Q: The target is a STAS domain-containing protein from Rhodospirillales, with the sequence: MDYAFTTIEGCDGILLSGRCTYEDGTRFHDMLRDWDFAASPKVPIDLRFVTFIDSAAIGMMFILANRCREAGGHIIASGAAPHILRALRRAALDRYMEFR

The starting nanobody, numbered sequentially, is: QVQLQESGGGLVQAGGSLRLSCAASGSILRIATAGWYRQAPGKEREFVAAIDSGGDTNYADSVKGRFTISRDNAKNTVYLQMNSLKPEDTAVYYCAVVVSGRRSELYWGQGTQVTVSS

Backbone model:
């Protein structure tokens, strides 16, 4: 998994890319440490470059959503490929973030 | 700074082939994930193909079996081989590259037009 902080629709947001798996725990924690949840409560996330996601990485996405919620904000995730979106919806992640 | 230079677009008859190239240049580069997106007139930009640092690929269903993404790490170049082209493949094709670092950085190409005539 790689992540980049970039502008999405005029807001600071996050691009995720590559294979998001159980092996990415350290990189995910680095991302959460470096993101300022208080300054940007609305968090756009670009999923267009995610090629694979496992259940552990979906769990990490729940952690991200909870951190945004604690700061009074929310996530807008966009661009997921159909098979990625199905995995995320099957895990009920759409109850914790908006998918576009 | 990283710059992307796209090439290989143009006009082709249905059933024909084109090969798009996206050359990355700049500082020492480690391309993590690269891909191609396309945007037809009046439509949203859609995913076409991606290739990760391990060489694993993913394709949109509409291009699977006809398009092949590849990369040449020595040249920092990403390719899209487009075979059996259809008029519905007509679009501006955009290269996108994630460059590895402590924080990865995303770069987009300016796009190259592909037009498939019937």
């Amino acid at each position: 998994m790689d992540y980049a902080f970039t502008t999405i629709e005029g807001c600071d947001g996050i691009l995720l890319s590559g294979r998001c798996t159980y092996e990415d725990g350290t990189r995910f924690h680095d991302m959460l440490r470096d993101w300022d949840f208080a300054a940007s409560p609305k968090v756009p996330i670009d999923l267009r470059f995610v090629t694979f996601i496992d259940s552990a990485a979906i769990g990490m996405m729940f952690i991200l959503a909870n951190r945004c919620r604690e700061a009074g904000g929310h996530i807008i995730a966009s661009g997921a490929a159909p098979h990625i979106l199905r995995a995320l919806r099957r895990a009920a992640l759409d109850r914790y973030m908006e998918f576009r | 700074q990283v710059q992307l230079q796209e090439s290989g677009g143009g006009l082709v008859q249905a059933g024909g082939s084109l090969r798009l190239s996206c050359a990355a240049s700049g500082s020492i580069l480690r391309i993590a994930t690269a891909g191609w997106y396309r945007q037809a007139p009046g439509k949203e930009r859609e995913f076409v193909a991606a290739i990760d640092s391990g060489g694993d690929t993913n394709y949109a269903d509409s291009v699977k079996g006809r398009f092949t993404i590849s990369r040449d790490n020595a040249k920092n170049t990403v390719y899209l081989q487009m075979n059996s082209l259809k008029p519905e493949d007509t679009a501006v094709y955009y290269c996108a590259v994630v460059v590895s670092g402590r924080r990865s950085e995303l770069y987009w190409g300016q796009g190259t037009q592909v037009t498939v005539s019937s």

A: Every structure and binding outcome here is a computed prediction, and none is a measurement.

Q: Ala32→Gly in the binder's CDR1: good idea or bad idea for binding?

A: Good idea: predicted affinity rises, and this becomes the running best. Both residues only graze target Asp2. Elsewhere, binder Tyr37 gains a hydrogen bond to target Arg48, and binder Val98 settles against target Phe49. Glycine's flexibility may let the binder seat itself better.

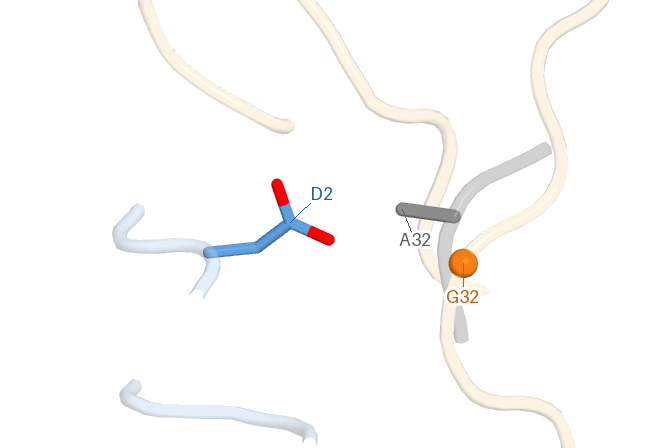
Ala32→Gly beside target Asp2, with the old side chain gray, the new orange and the target blue. The close-ups each come from a single predicted structure, whose polar contacts are dashed; a bond that most other predictions lack is treated as absent in the text.

Q: Is the effect of Arg103→Gly with Ser104→Phe, in CDR3, positive, negative or null?

A: Strongly negative for predicted affinity, with no reliable pose. Binder Arg103 lies against target Tyr3 and Phe5 and forms a salt bridge with Asp34, while binder Ser104 hydrogen-bonds to target Asp2 and Tyr3. Glycine removes the long charged side chain and phenylalanine replaces a hydroxyl with bulk, so either could be responsible.

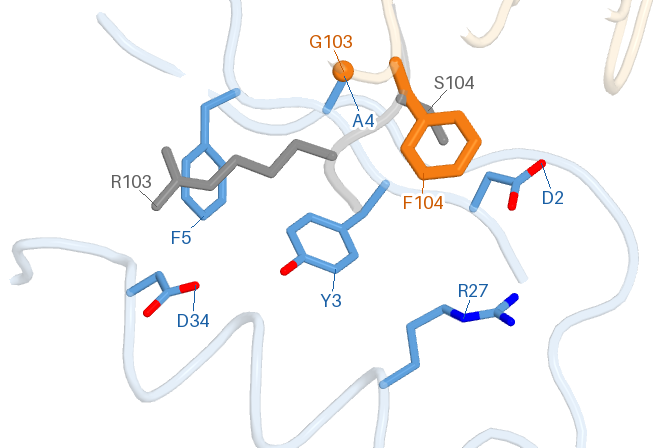
Arg103→Gly and Ser104→Phe near target Asp2, Tyr3, Phe5 and Asp34.

Q: Do Ser53→Thr, Ser100→Arg and Glu105→Thr together leave binding unchanged?

A: No, predicted binding goes up, and all three carry forward. Binder position 100 trades a hydrogen bond with target Asp2 for packing and a salt bridge. Position 53 still has no steady contact, and 105 still brushes target Ala4. Binder Phe47 and Ala50 now meet target Phe49, though binder Tyr37 loses its hydrogen bond. The charge pairing plausibly helps, but it isn't isolated.

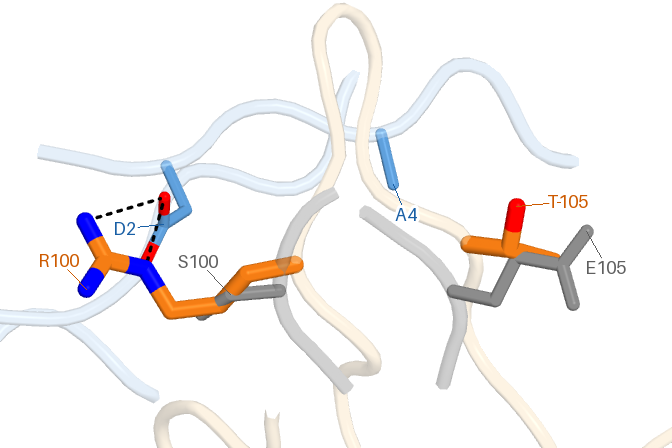
Ser100→Arg and Glu105→Thr with target Asp2 and Ala4.

Q: Is the Gly35→Asp candidate worth pursuing for binding?

A: No, it is predicted to bind far worse and finds no dependable placement. Binder Gly35 sits at the edge of target Phe49. There is probably little room for a side chain, and a charge is a poor neighbour for that nonpolar ring.

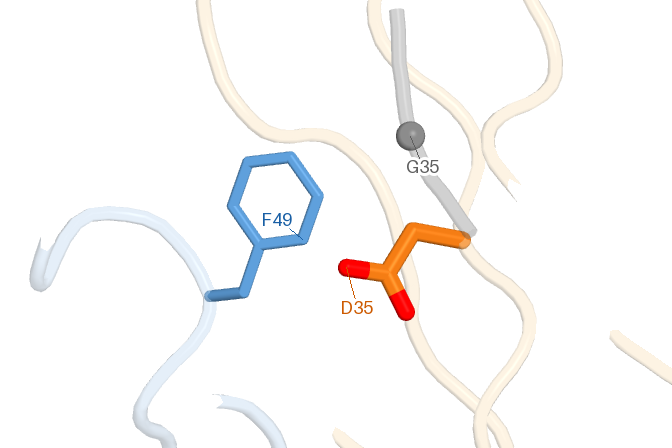
Gly35→Asp beside target Phe49.

Q: Predict the outcome of Ala34→Met with Gly101→Ala on complex formation.

A: It is predicted to be favoured, giving a new running best. Binder position 34 skims target Phe49 either way. Binder residues 101 and 102 lose backbone hydrogen bonds to target Arg27, while binder Asn58 gains contact with target Ala81. These contacts don't explain the gain.

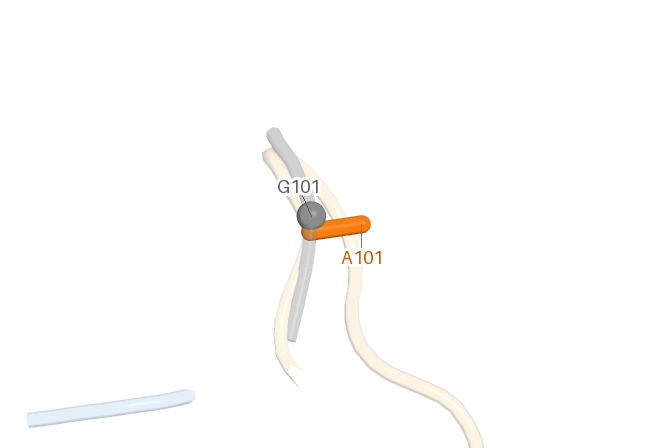
Gly101→Ala, with no target residue close enough to draw.

Q: Gly35→Leu, Ala96→Val and Arg103→Asn: good idea or bad idea?

A: Bad idea: predicted binding drops sharply and the pose becomes uncertain, so the mutations are dropped. Binder Gly35 and Ala96 border target Phe49, and binder Arg103 rests on target Tyr3 and Phe5. Leucine may crowd position 35 and asparagine may be too short at 103, but the effects can't be separated.

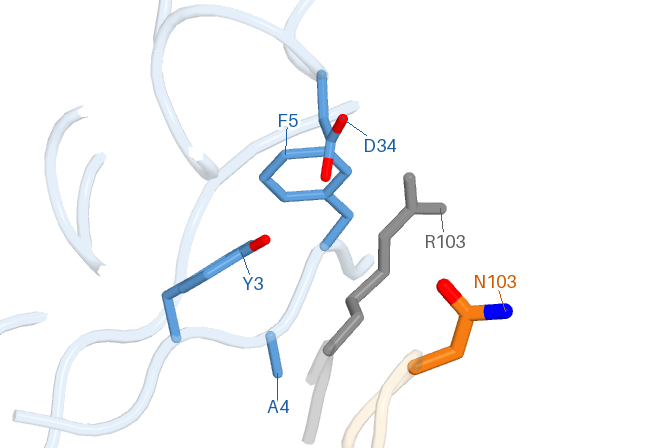
Arg103→Asn, overlaid on the earlier pose, near target Tyr3, Phe5 and Asp34.

Q: Is the effect of Arg102→Gly positive, negative or null?

A: Negative, with a large predicted loss. The binder's backbone hydrogen bond here switches from target Tyr3 to Arg27. That alone hardly explains the size of the drop, though glycine may loosen CDR3 and also removes a positive charge.

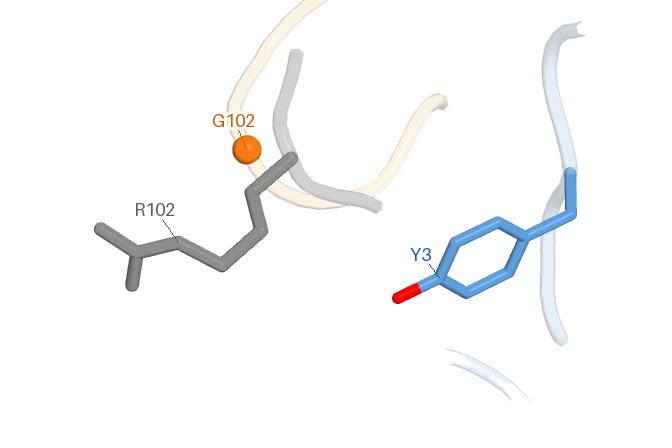
Arg102→Gly near target Tyr3.

Q: Does Asp52→Gln in CDR2 leave binding unchanged?

A: No, predicted binding falls steeply. Binder Asp52 packs against and hydrogen-bonds to target Thr51, whereas the longer glutamine reaches target Gly18. Binder Thr33 shifts from Gly18 to target Ser17 and Asp2. Binder Asp56 loses its salt bridge with target Arg19, and binder Asn58 its hydrogen bond to the target's Val50 backbone. The short aspartate seems to keep this network aligned.

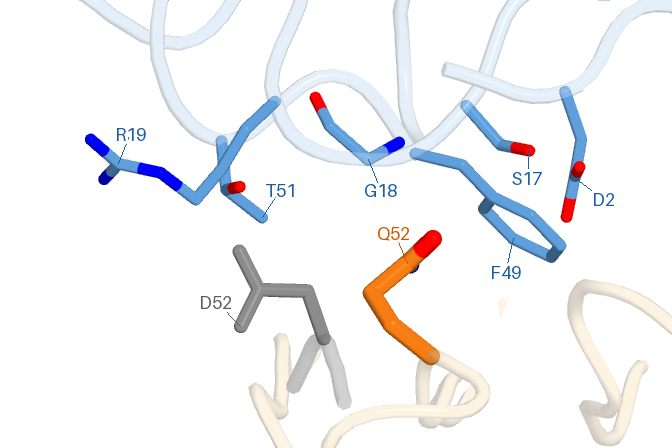
Asp52→Gln among target Ser17, Gly18, Arg19 and Thr51.

Q: Is Gly32→Thr worth pursuing?

A: No, it is expected to bind worse. Binder Gly32 has no steady contact by now, while threonine packs and hydrogen-bonds with target Asp2, and other contacts appear nearby. Extra contacts evidently aren't enough. With alanine also trailing glycine, this position may need backbone freedom or minimal bulk.

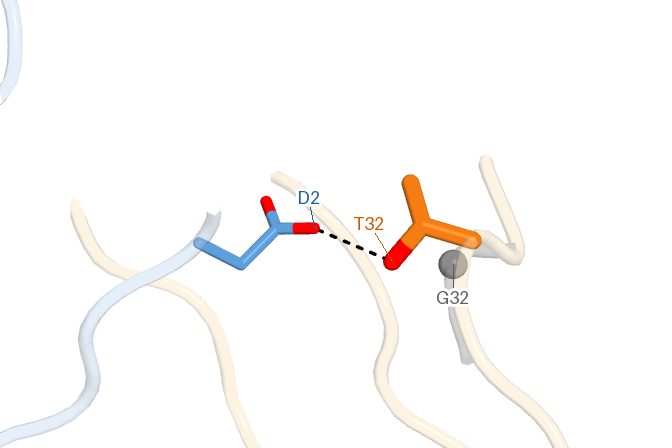
Gly32→Thr beside target Asp2.

Q: Predict the outcome of Arg100→Ser with Ala101→Gly.

A: Complex formation is predicted to be disfavoured. Binder position 100 escapes the like charge of target Arg27, and backbone hydrogen bonds to that residue return. However, the salt bridge and packing with target Asp2 give way to a hydrogen bond. That may be the greater cost, although a looser loop could contribute.

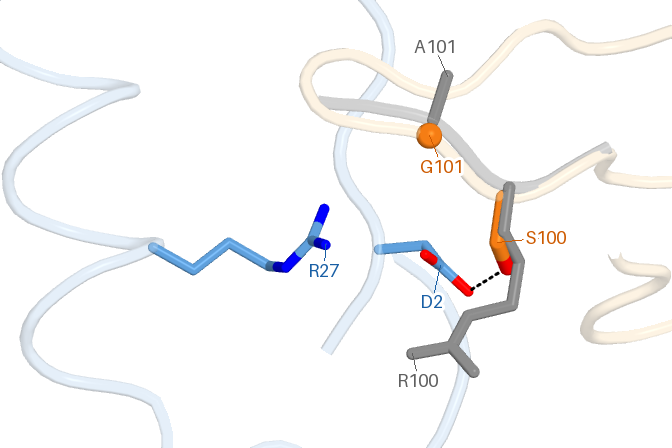
Arg100→Ser and Ala101→Gly with target Asp2 and Arg27.

Q: Ala96→Leu: good idea or bad idea?

A: Good idea: modelled affinity rises, and it joins the running best. Alanine scarcely reaches target Phe49, whereas leucine packs against it. Binder Leu106 also gains contact with target Ala4, Thr6 and Leu15. The larger nonpolar side chain probably fills a gap and extends the hydrophobic patch.

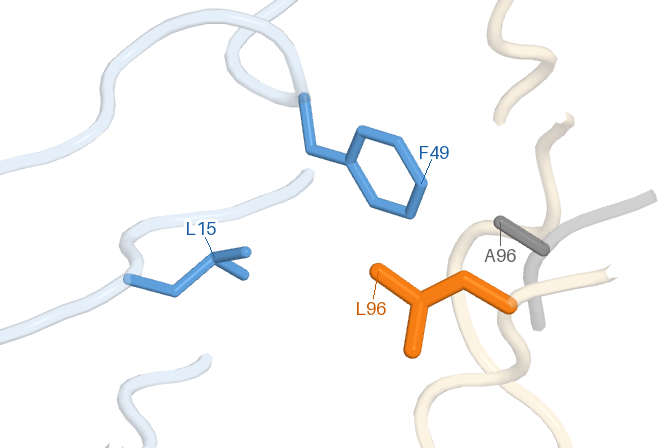
Ala96→Leu with target Leu15 and Phe49.

Q: Is the effect of Met34→Trp positive, negative or null?

A: Heavily negative in the prediction. Binder Met34 only brushes target Phe49, and tryptophan makes no steady contact. So small a contact change explains little, and the bulky ring may instead disturb the nanobody's own packing.

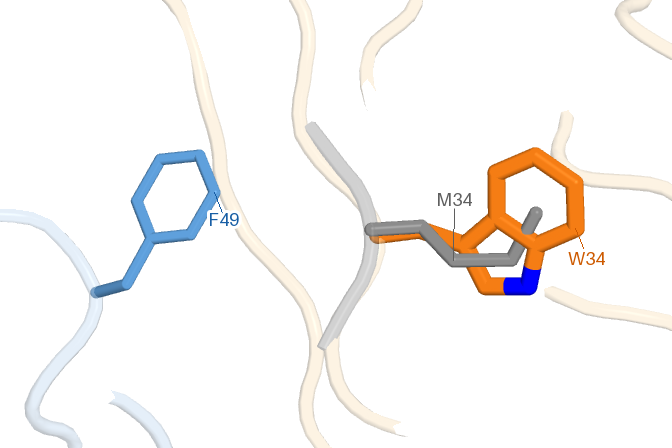
Met34→Trp near target Phe49.

Q: Do Thr33→Ser, Asp52→Gln and Arg103→Met leave binding unchanged?

A: No, computed binding is much weaker, with no trustworthy pose. Binder Thr33 hydrogen-bonds to the target's Gly18 backbone and touches Phe49, and serine lacks its methyl group. The other mutations replace the binder's partners for target Thr51, Tyr3 and Phe5. Asp52→Gln is already costly alone, so this says little about its companions.

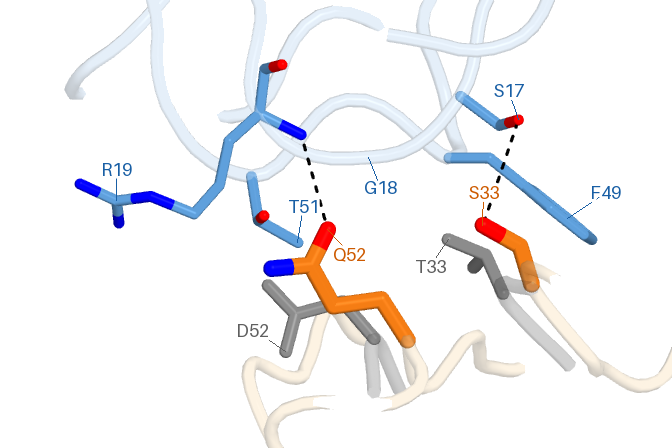
Thr33→Ser and Asp52→Gln near target Gly18, Phe49 and Thr51.

Q: Is the candidate with Thr33→Ile, Asn58→Asp and Arg100→Lys worth pursuing?

A: No, its predicted binding is far poorer and its placement unresolved. Isoleucine lacks the hydroxyl that binder Thr33 can offer target Gly18. Binder Asn58 hydrogen-bonds to the target's backbone at Arg48 and Val50, and aspartate cannot donate as an amide does. Lysine keeps the charge that suits target Asp2 but changes its geometry. Any of these could matter.

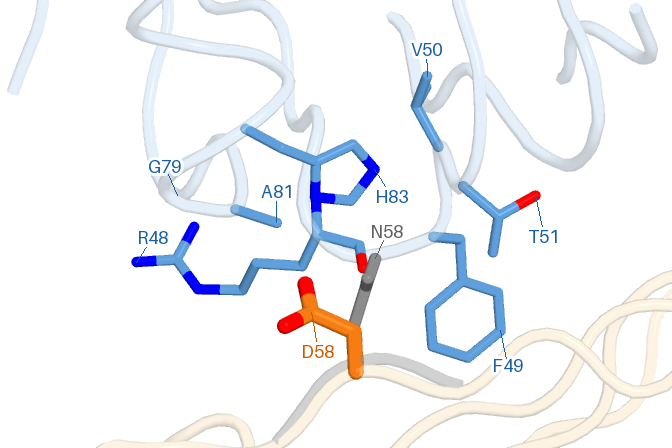
Asn58→Asp, overlaid on the earlier pose, near target Arg48, Val50 and Thr51.

Q: Predict the outcome of Thr33→Asn, Ala50→Trp and Arg102→Tyr.

A: Complex formation is predicted to be strongly disfavoured, and no convincing pose emerges. Binder Thr33 and Ala50 fit against target Phe49, where asparagine may be too polar and tryptophan too large. In the running best, binder Arg102 now forms salt bridges with target Asp30 and Asp34, which tyrosine cannot. The blame can't be apportioned.

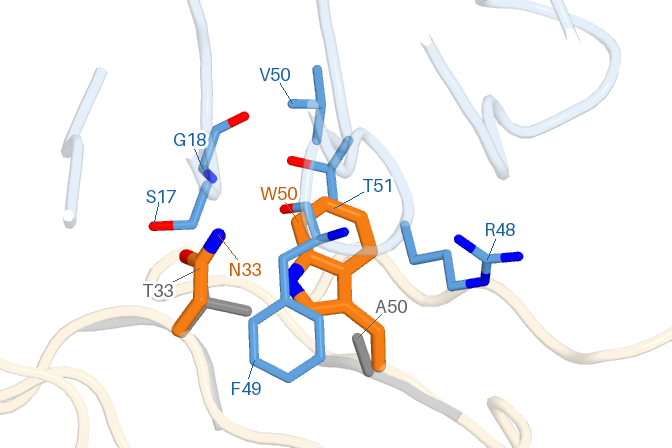
Thr33→Asn and Ala50→Trp, overlaid on the earlier pose, near target Gly18 and Phe49.

Q: Asn58→Leu with Leu96→Gln: good idea or bad idea?

A: Bad idea: predicted affinity plunges, and the binder has no settled pose. Leucine at 58 cannot make side-chain hydrogen bonds to the target's Arg48 and Val50 backbone, while glutamine at 96 puts a polar group against target Phe49. Both look mismatched, though neither is tested alone.

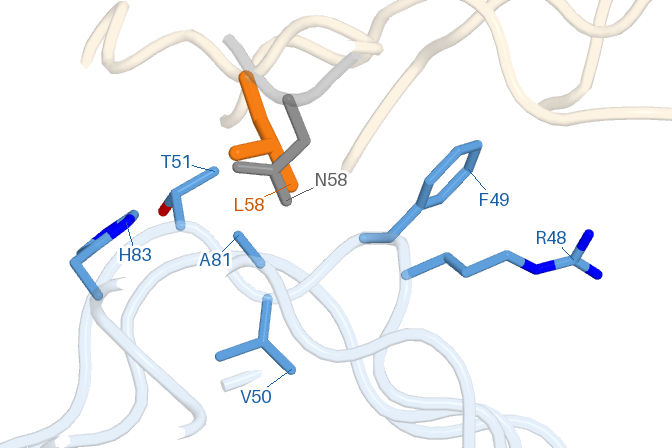
Asn58→Leu near target Arg48, Val50 and Thr51.

Q: Which design is best overall?

A: The one carrying Ala32→Gly, Ala34→Met, Ser53→Thr, Ala96→Leu, Ser100→Arg, Gly101→Ala and Glu105→Thr. It has a confidently modelled interface and is predicted to bind far better than the start. Its sequence is: QVQLQESGGGLVQAGGSLRLSCAASGSILRIGTMGWYRQAPGKEREFVAAIDTGGDTNYADSVKGRFTISRDNAKNTVYLQMNSLKPEDTAVYYCLVVVRARRSTLYWGQGTQVTVSS

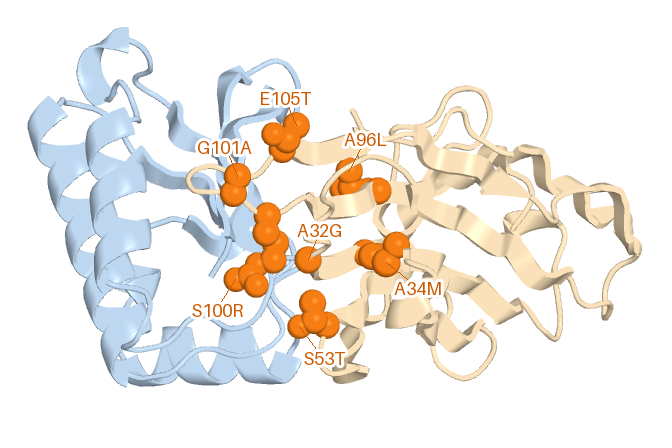
The final complex, with the target pale blue, the binder pale orange and the mutated side chains as orange spheres.

Q: What does this target want from a binder?

A: The predictions favour a close, mostly nonpolar fit around target Phe49, supplied by binder Thr33, Tyr37, Phe47, Ala50, Leu96 and Val98. Beside it they favour short polar side chains: binder Thr33 for the target's Gly18 backbone, Asp52 for Thr51, Asp56 for Arg19, and Asn58 for the Arg48 and Val50 backbone.

In CDR3 they favour arginines, with binder Arg100 at target Asp2, Arg102 at Asp30 and Asp34, and Arg103 across Tyr3 and Phe5. Binder Ser104 pairs backbones with target Tyr3, and binder Leu106 covers target Ala4, Thr6 and Leu15.

The predictions also favour keeping glycine at binder positions 32 and 35. The clearest things to avoid, each tested alone, are threonine at 32, tryptophan at 34, aspartate at 35, glutamine at 52 and glycine at 102.